User: Here are the sequences of the target, the regulatory protein RecX from Thermotogota, and a 94-residue minibinder.

Target: MVYRYRKKIDPDSESDAFKYASKLFKYRMRSEAEMKKRLLERGFSEECVQRVMEKLKEKGFVDDEKFSYLFAYDELTLRNHGPRIIKSKLKALGVNEEIIEKSLKKVLEEVDLEDVIKKLLKKASENPREYLFRRGFDPGILNEIDYGGE

Starting binder: MKEIEELFKKIDKRLKKQFGMYLEKLFSPKDDPAWVLLKAVKLLIDEEAFEKGIDYPTPEQKKEVADELFGKGSYEKIKKYLEEKGYDEEDLLD

The two are predicted to dock like this:
Amino acid sequence: MVYRYRKKIDPDSESDAFKYASKLFKYRMRSEAEMKKRLLERGFSEECVQRVMEKLKEKGFVDDEKFSYLFAYDELTLRNHGPRIIKSKLKALGVNEEIIEKSLKKVLEEVDLEDVIKKLLKKASENPREYLFRRGFDPGILNEIDYGGE
Amino acid sequence: MKEIEELFKKIDKRLKKQFGMYLEKLFSPKDDPAWVLLKAVKLLIDEEAFEKGIDYPTPEQKKEVADELFGKGSYEKIKKYLEEKGYDEEDLLD
């Protein structure tokens, strides 16, 4: 892919970096690692990015614990992805493993997992255990829910 | 025929079918329609790619899936609409 961008940024402008960062998190929260990457790719210097990231964290606009929780919640409830897939995606987004585990524990306590699994099983054909595994769930969960008519 | 309005109807109908009870937690009647479209299209593309065995679709695969879901040429129409509303292609393919 050929990247074409009319350059005209000051690599050391914290004001411009804040404006770009504000655009990025306006539409969704982002991990610390993702925000740093996007600022560097935009052309801001490492020193500028470091200072801006400190201020974004101080103001609460970057917060990997909050990001991890919201991401995991959406993955489970909207995309119906289980813990294995959620962990993989959060690791790829640069989130600390201790944060990932804490977030998953919280989400799994708050979401009606049985409801999610039952909805997934309506899509499954004759191999519900394989389908659940592909979706990132431990197939043994079928032993813990009332599936009805296995 | 108003092509973008028909596209919105297709997307809305598919969202309700797939996500039902969770839509009310994630979308509000007060949300900006362009933002709703952006999020909805991304969710539907990712789910269709996943069902095809593609866990991490490339930008080109996302464009192909969008056209399969919503009709040939739909990705470009969605992109142009969102660009007019202040989003860019990176937001859509992210």
């Amino acid at each position: 892919m050929v990247y074409r961008y009319r350059k005209k940024i000051d690599p050391d402008s914290e004001s411009d970096a804040f404006k770009y960062a504000s655009k990025l998190f306006k539409y969704r929260m982002r991990s610390e690692a993702e925000m740093k990457k996007r600022l560097l790719e935009r052309g801001f210097s490492e020193e500028c990015v470091q200072r801006v990231m400190e201020k974004l964290k101080e103001k609460g606009f970057v917060d990997d614990e909050k990001f991890s929780y919201l991401f995991a919640y959406d993955e489970l409830t909207l995309r119906n992805h289980g813990p294995r897939i959620i962990k993989s995606k959060l690791k790829a987004l640069g989130v600390n493993e201790e944060i990932i585990e804490k977030s998953l524990k919280k989400v799994l306590e708050e979401v009606d997992l049985e409801d999610v699994i039952k909805k997934l099983l309506k899509k499954a054909s004759e191999n519900p255990r394989e389908y659940l595994f592909r979706r990132g769930f431990d197939p043994g969960i079928l032993n813990e829910i009332d599936y009805g008519g296995e | 025929m108003k092509e973008i309005e028909e596209l919105f109807k297709k997307i809305d109908k598919r969202l309700k079918k797939q996500f039902g009870m969770y839509l009310e937690k994630l979308f509000s009647p007060k949300d900006d329609p362009a933002w709703v479209l952006l999020k909805a299209v991304k969710l539907l593309i990712d789910e269709e790619a996943f069902e095809k065995g593609i866990d991490y679709p490339t930008p080109e695969q996302k464009k192909e899936v969008a056209d399969e879901l919503f009709g040939k040429g739909s990705y470009e129409k969605i992109k142009k609409y969102l660009e007019e509303k202040g989003y860019d292609e990176e937001d859509l393919l992210d």

What is the site like?

Reply: It is largely helical and rich in basic residues, including RecX K23, R28, R30, R38, R79, K123 and R135, alongside Y27, L78 and I85. All structures and outcomes here are computed by a structural model, so they are plausible but untested. The starting binder, our current lead, has no reliable placement on RecX, so its contacts are unknown.

User: Does D94N, at the binder's C-terminus, undermine the current lead's binding?

Reply: Yes, the prediction is that it does. The mutant has no reliable placement either. Losing a negative charge may be unhelpful against a basic target.

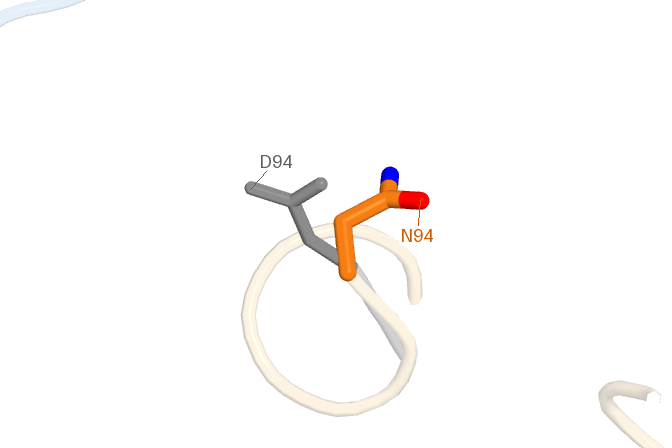
D94N, with the old binder overlaid on the new pose and no target residue near enough to draw; close-ups show old side chains in gray, new ones in orange and target residues in blue. In every panel, a dashed line is a polar contact in that particular model; the description keeps to bonds found in a majority of the models.

User: Does E47D, in the binder's second helix, make the association less stable?

Reply: No, modelled stability is about the same. The shorter side chain keeps its charge, the binding mode stays uncertain, and the substitution is not kept.

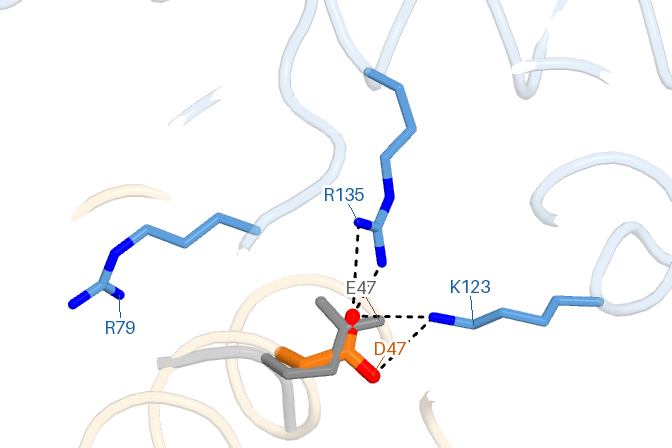
E47D with RecX R79, K123 and R135.

User: Is F19Y+F50Y, in the first and second helices, a gain-of-affinity pair?

Reply: No, it reduces predicted affinity. Each ring gains a hydroxyl, but with no dependable pose the cause is unclear.

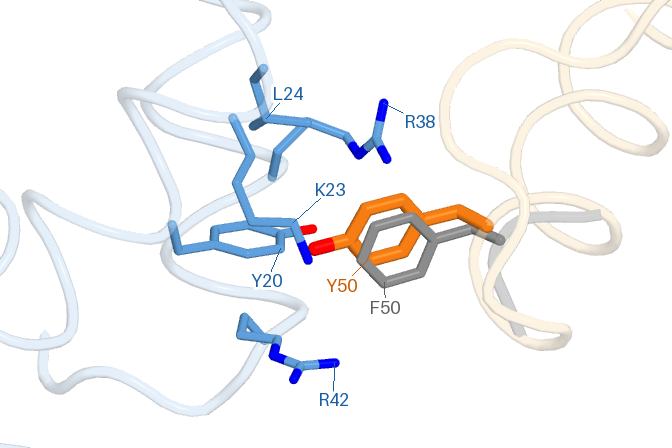
F50Y near RecX Y20, K23, L24, R38 and R42, with the old binder overlaid on the new pose.

User: Does F19L+K39S, in those same helices, outperform the current lead?

Reply: No, it is expected to underperform. An aromatic ring and a positive charge go together, and the pose is too uncertain to blame either loss.

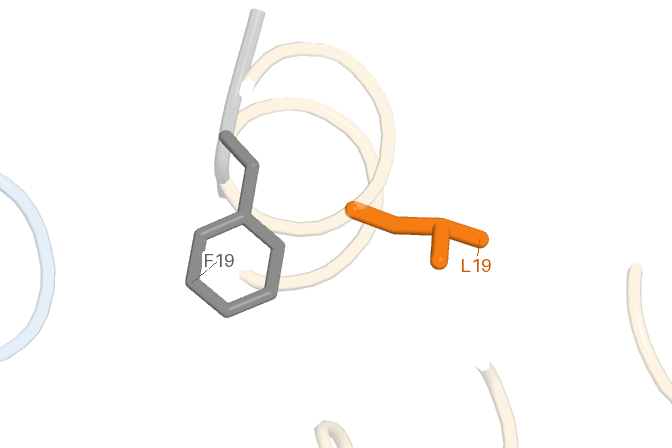
F19L, with the old binder overlaid on the new pose and no target residue near enough to draw.

User: Does K39R+E51K, both in the second helix, undermine binding?

Reply: Yes, it is predicted to. The binder still finds no definite position. Turning an acid into a base could repel RecX, though E51K is not tested alone.

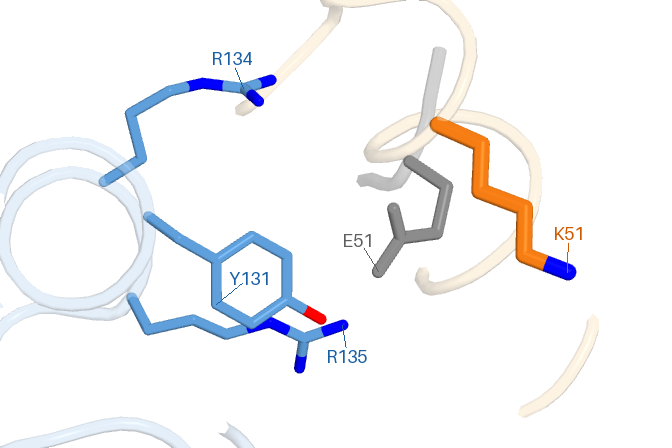
E51K with RecX Y131, R134 and R135.

User: Does M21Q+Y22N, in the loop after the first helix, destabilize the association?

Reply: No, computed stability hardly changes. These polar replacements leave the placement unresolved and are not carried forward.

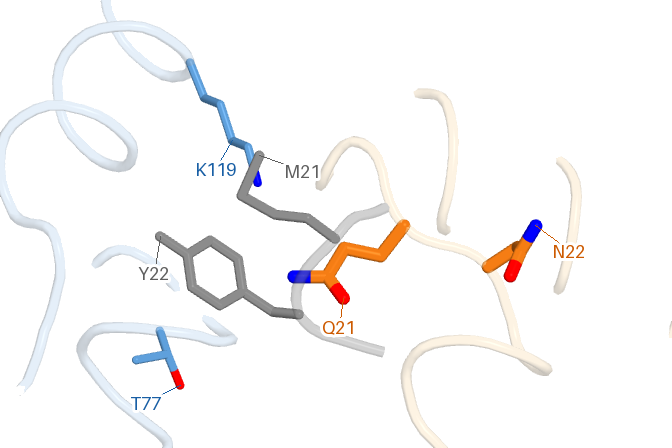
M21Q+Y22N near RecX T77 and K119, with the old binder overlaid on the new pose.

User: Does M21R+K39S, in that loop and the second helix, gain affinity?

Reply: No, predicted affinity falls, and no trustworthy pose emerges. Both mutants containing K39S fare worse, but each has another substitution that could be responsible.

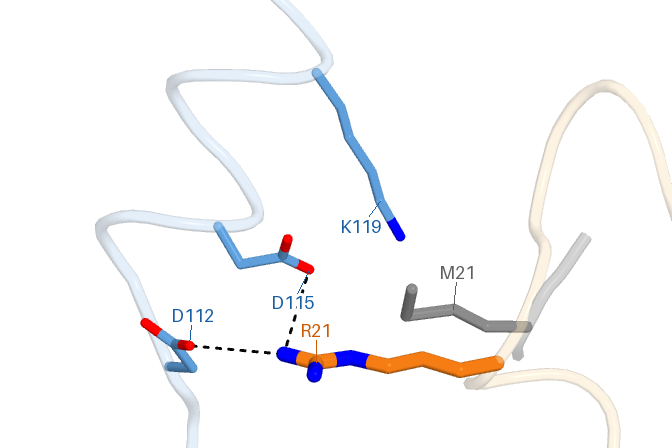
M21R with RecX D112, D115 and K119.

User: Does K25I+E47D, also in the loop and second helix, outperform the current lead?

Reply: No, it underperforms in the model, again without a settled pose. E47D alone makes little difference, which suggests that the loop's new isoleucine, or the combination, is the problem.

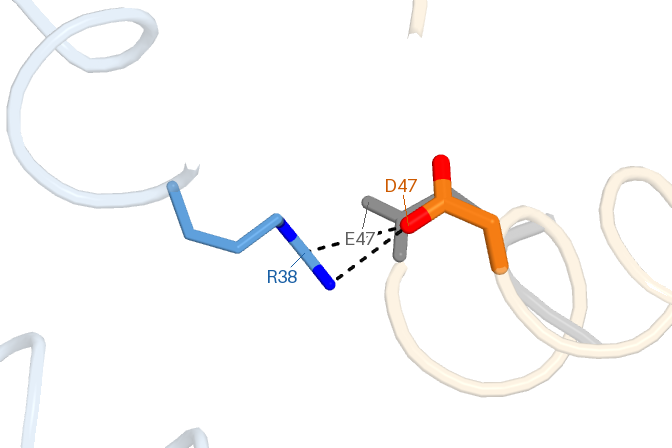
E47D near RecX R38, with the old binder overlaid on the new pose.

User: Does D91E, in the fifth helix, undermine binding?

Reply: No, predicted binding improves greatly, and this mutant becomes the current lead. The binder now has a well-defined pose, with E91 resting against RecX Y27 and forming a salt bridge with R30. The charge is unchanged, so the likely advantage is reach: glutamate's extra methylene can lie along the ring while its carboxylate meets the arginine.

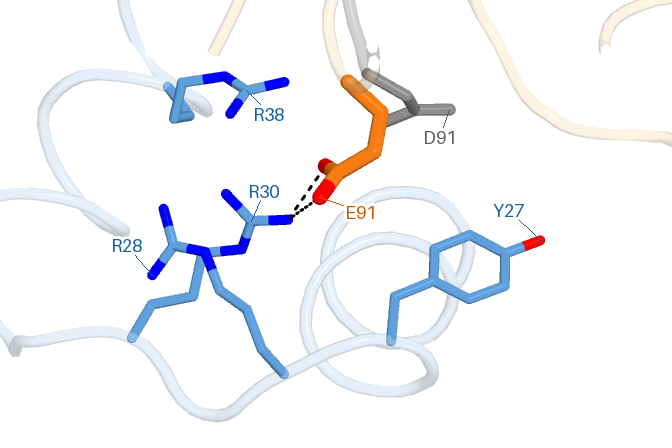
D91E with RecX Y27, R28, R30 and R38.

User: Binder L43, in the second helix, sits against RecX R79. Does L43Y make the association less stable?

Reply: Yes, the modelled association is less stable, and the pose becomes uncertain again. Leucine probably suits the aliphatic stretch of that arginine better than a bulky, polar-tipped ring does.

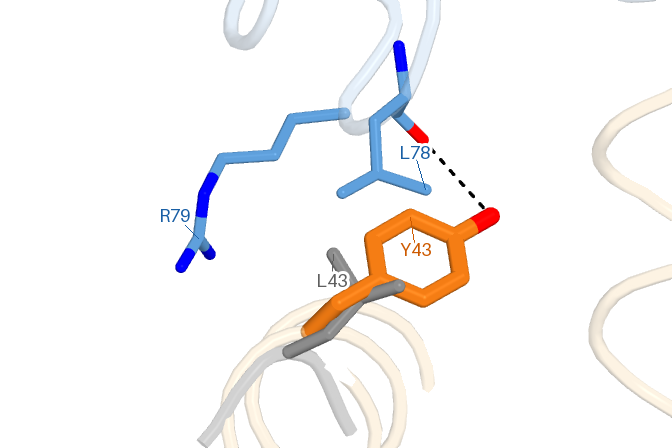
L43Y with RecX L78 and R79.

User: Binder F8, in the first helix, has no consistent contact with RecX. Is F8Y a gain-of-affinity substitution?

Reply: No, predicted affinity is essentially unchanged, so F8 stays. The tyrosine also lies outside the interface. Binder W35 picks up a contact with RecX Y27, without evident benefit.

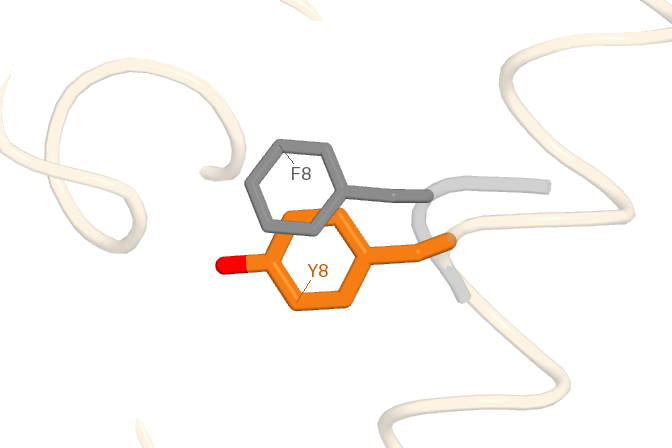
F8Y, with no target residue near enough to draw.

User: Binder K52, in the second helix, also lacks a regular partner on RecX. Does K52E outperform the current lead?

Reply: No, it is predicted to underperform. The glutamate finds no partner either, so contacts do not explain the decline. Extra negative charge is evidently not enough by itself.

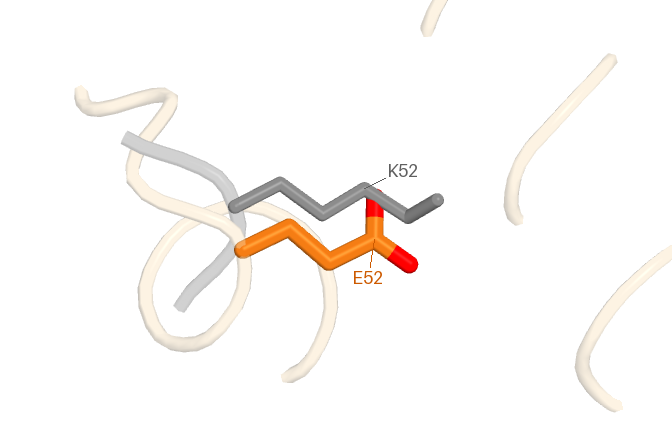
K52E, with no target residue near enough to draw.

User: Binder E47 forms salt bridges with RecX K123 and R135. Does E47G undermine what the current lead does well?

Reply: Yes, predicted binding suffers badly, and the defined pose is lost. Glycine cannot pair with those bases and tends to loosen helices, so both effects may contribute. The earlier tolerance of aspartate fits a need for charge, though that comparison involves uncertain poses.

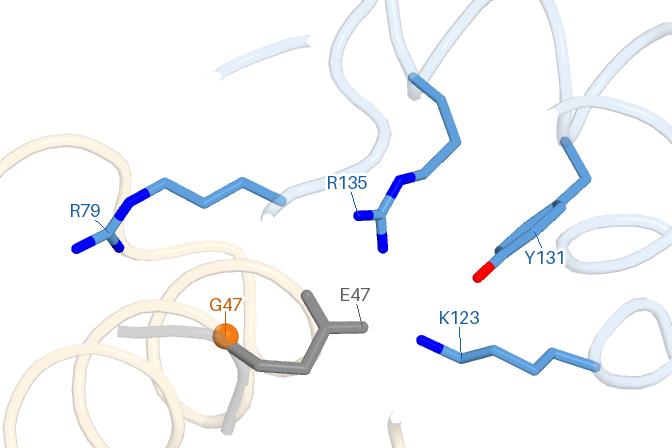
E47G near RecX R79, K123, Y131 and R135, with the mutant overlaid on the earlier design's pose.

User: In the binder's second helix, L38 makes no lasting target contact, while L43 meets RecX R79. Does L38M+L43Y destabilize the association?

Reply: Yes, computed stability drops. M38 reaches RecX Y27, Y43 lies against L78 and R79, and binder L26 also meets L78, but binder Q18 loses its backbone hydrogen bond to RecX K123. The tyrosine, also unfavorable alone, may shift the binder. Added contacts need not mean a better fit.

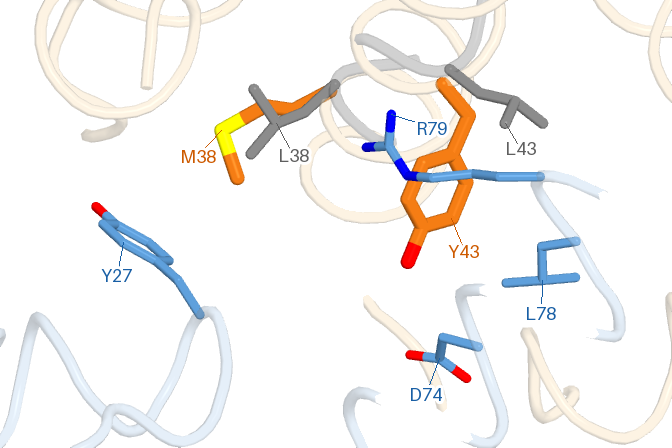
L38M+L43Y with RecX Y27, D74, L78 and R79.

User: Binder K39 only grazes RecX Y27 and R28. Is K39S alone a gain-of-affinity substitution?

Reply: No, it lowers predicted affinity. Serine makes no consistent target contact, probably because it is too short. This fits the earlier K39S pairs and suggests that even a light contact can matter.

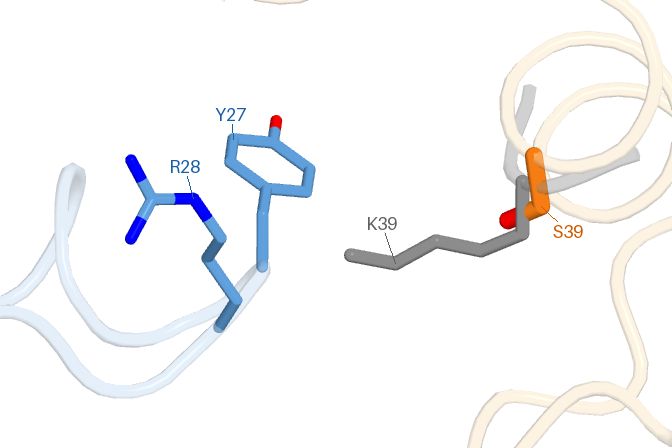
K39S with RecX Y27 and R28.

User: Binder loop residues Y22 and D55 have no persistent contacts with RecX. Does Y22T+D55Y outperform the current lead?

Reply: Yes, by a wide predicted margin, and it becomes the current lead. T22 stays off the target and Y55 just brushes RecX R134. Elsewhere, binder W35 settles against RecX Y27, K39 hydrogen-bonds to that tyrosine's backbone, and E91 adds a salt bridge to R38, while binder E90 loses its hydrogen bond to RecX Y20. The gain may come indirectly from better seating, and neither substitution can be credited alone.

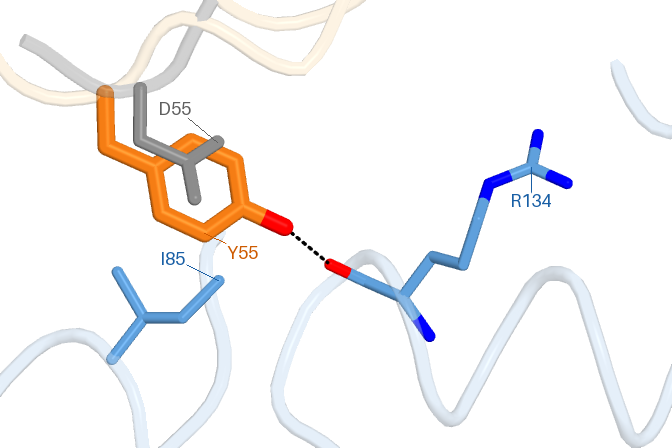
D55Y with RecX I85 and R134.

User: Which design is best overall?

Reply: The one carrying Y22T+D55Y+D91E, which has a confidently modelled interface and far better predicted binding than the start.

Final binder: MKEIEELFKKIDKRLKKQFGMTLEKLFSPKDDPAWVLLKAVKLLIDEEAFEKGIYYPTPEQKKEVADELFGKGSYEKIKKYLEEKGYDEEELLD

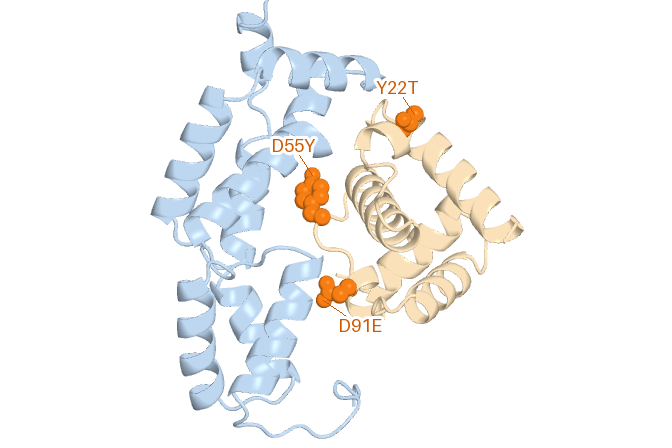
The final complex, with RecX in pale blue, the binder in pale orange and side chains that differ from the start as orange spheres.

User: What does this target want from a binder?

Reply: The predictions favor acids placed to meet its basic residues. On the binder's second helix, D46 pairs with RecX R79, E47 with K123 and R135, and E51 with R135 while hydrogen-bonding to Y131. Near the binder's C-terminus, D88 pairs with RecX K23, E90 with R38, E91 with R30 and R38, and D94 with R28 and R30, despite lying near RecX E34. The clearest evidence supports glutamate's reach at 91 and an acid at 47.

They also favor nonpolar packing. Binder W35, L38, Y87 and E91 surround RecX Y27, binder L43 covers RecX L78 and R79, and binder F50 meets RecX H81, I85 and R135. Hydrogen bonds from binder Q18, K39 and Y56 to RecX K123, Y27 and S88, respectively, add support. Many of these positions are never varied alone, so their roles are inferred from the structure.

The predictions favor keeping T22 and Y55 together, and avoiding glycine at 47, tyrosine at 43, serine at 39, asparagine at 94 and an added acid with no partner, as at 52.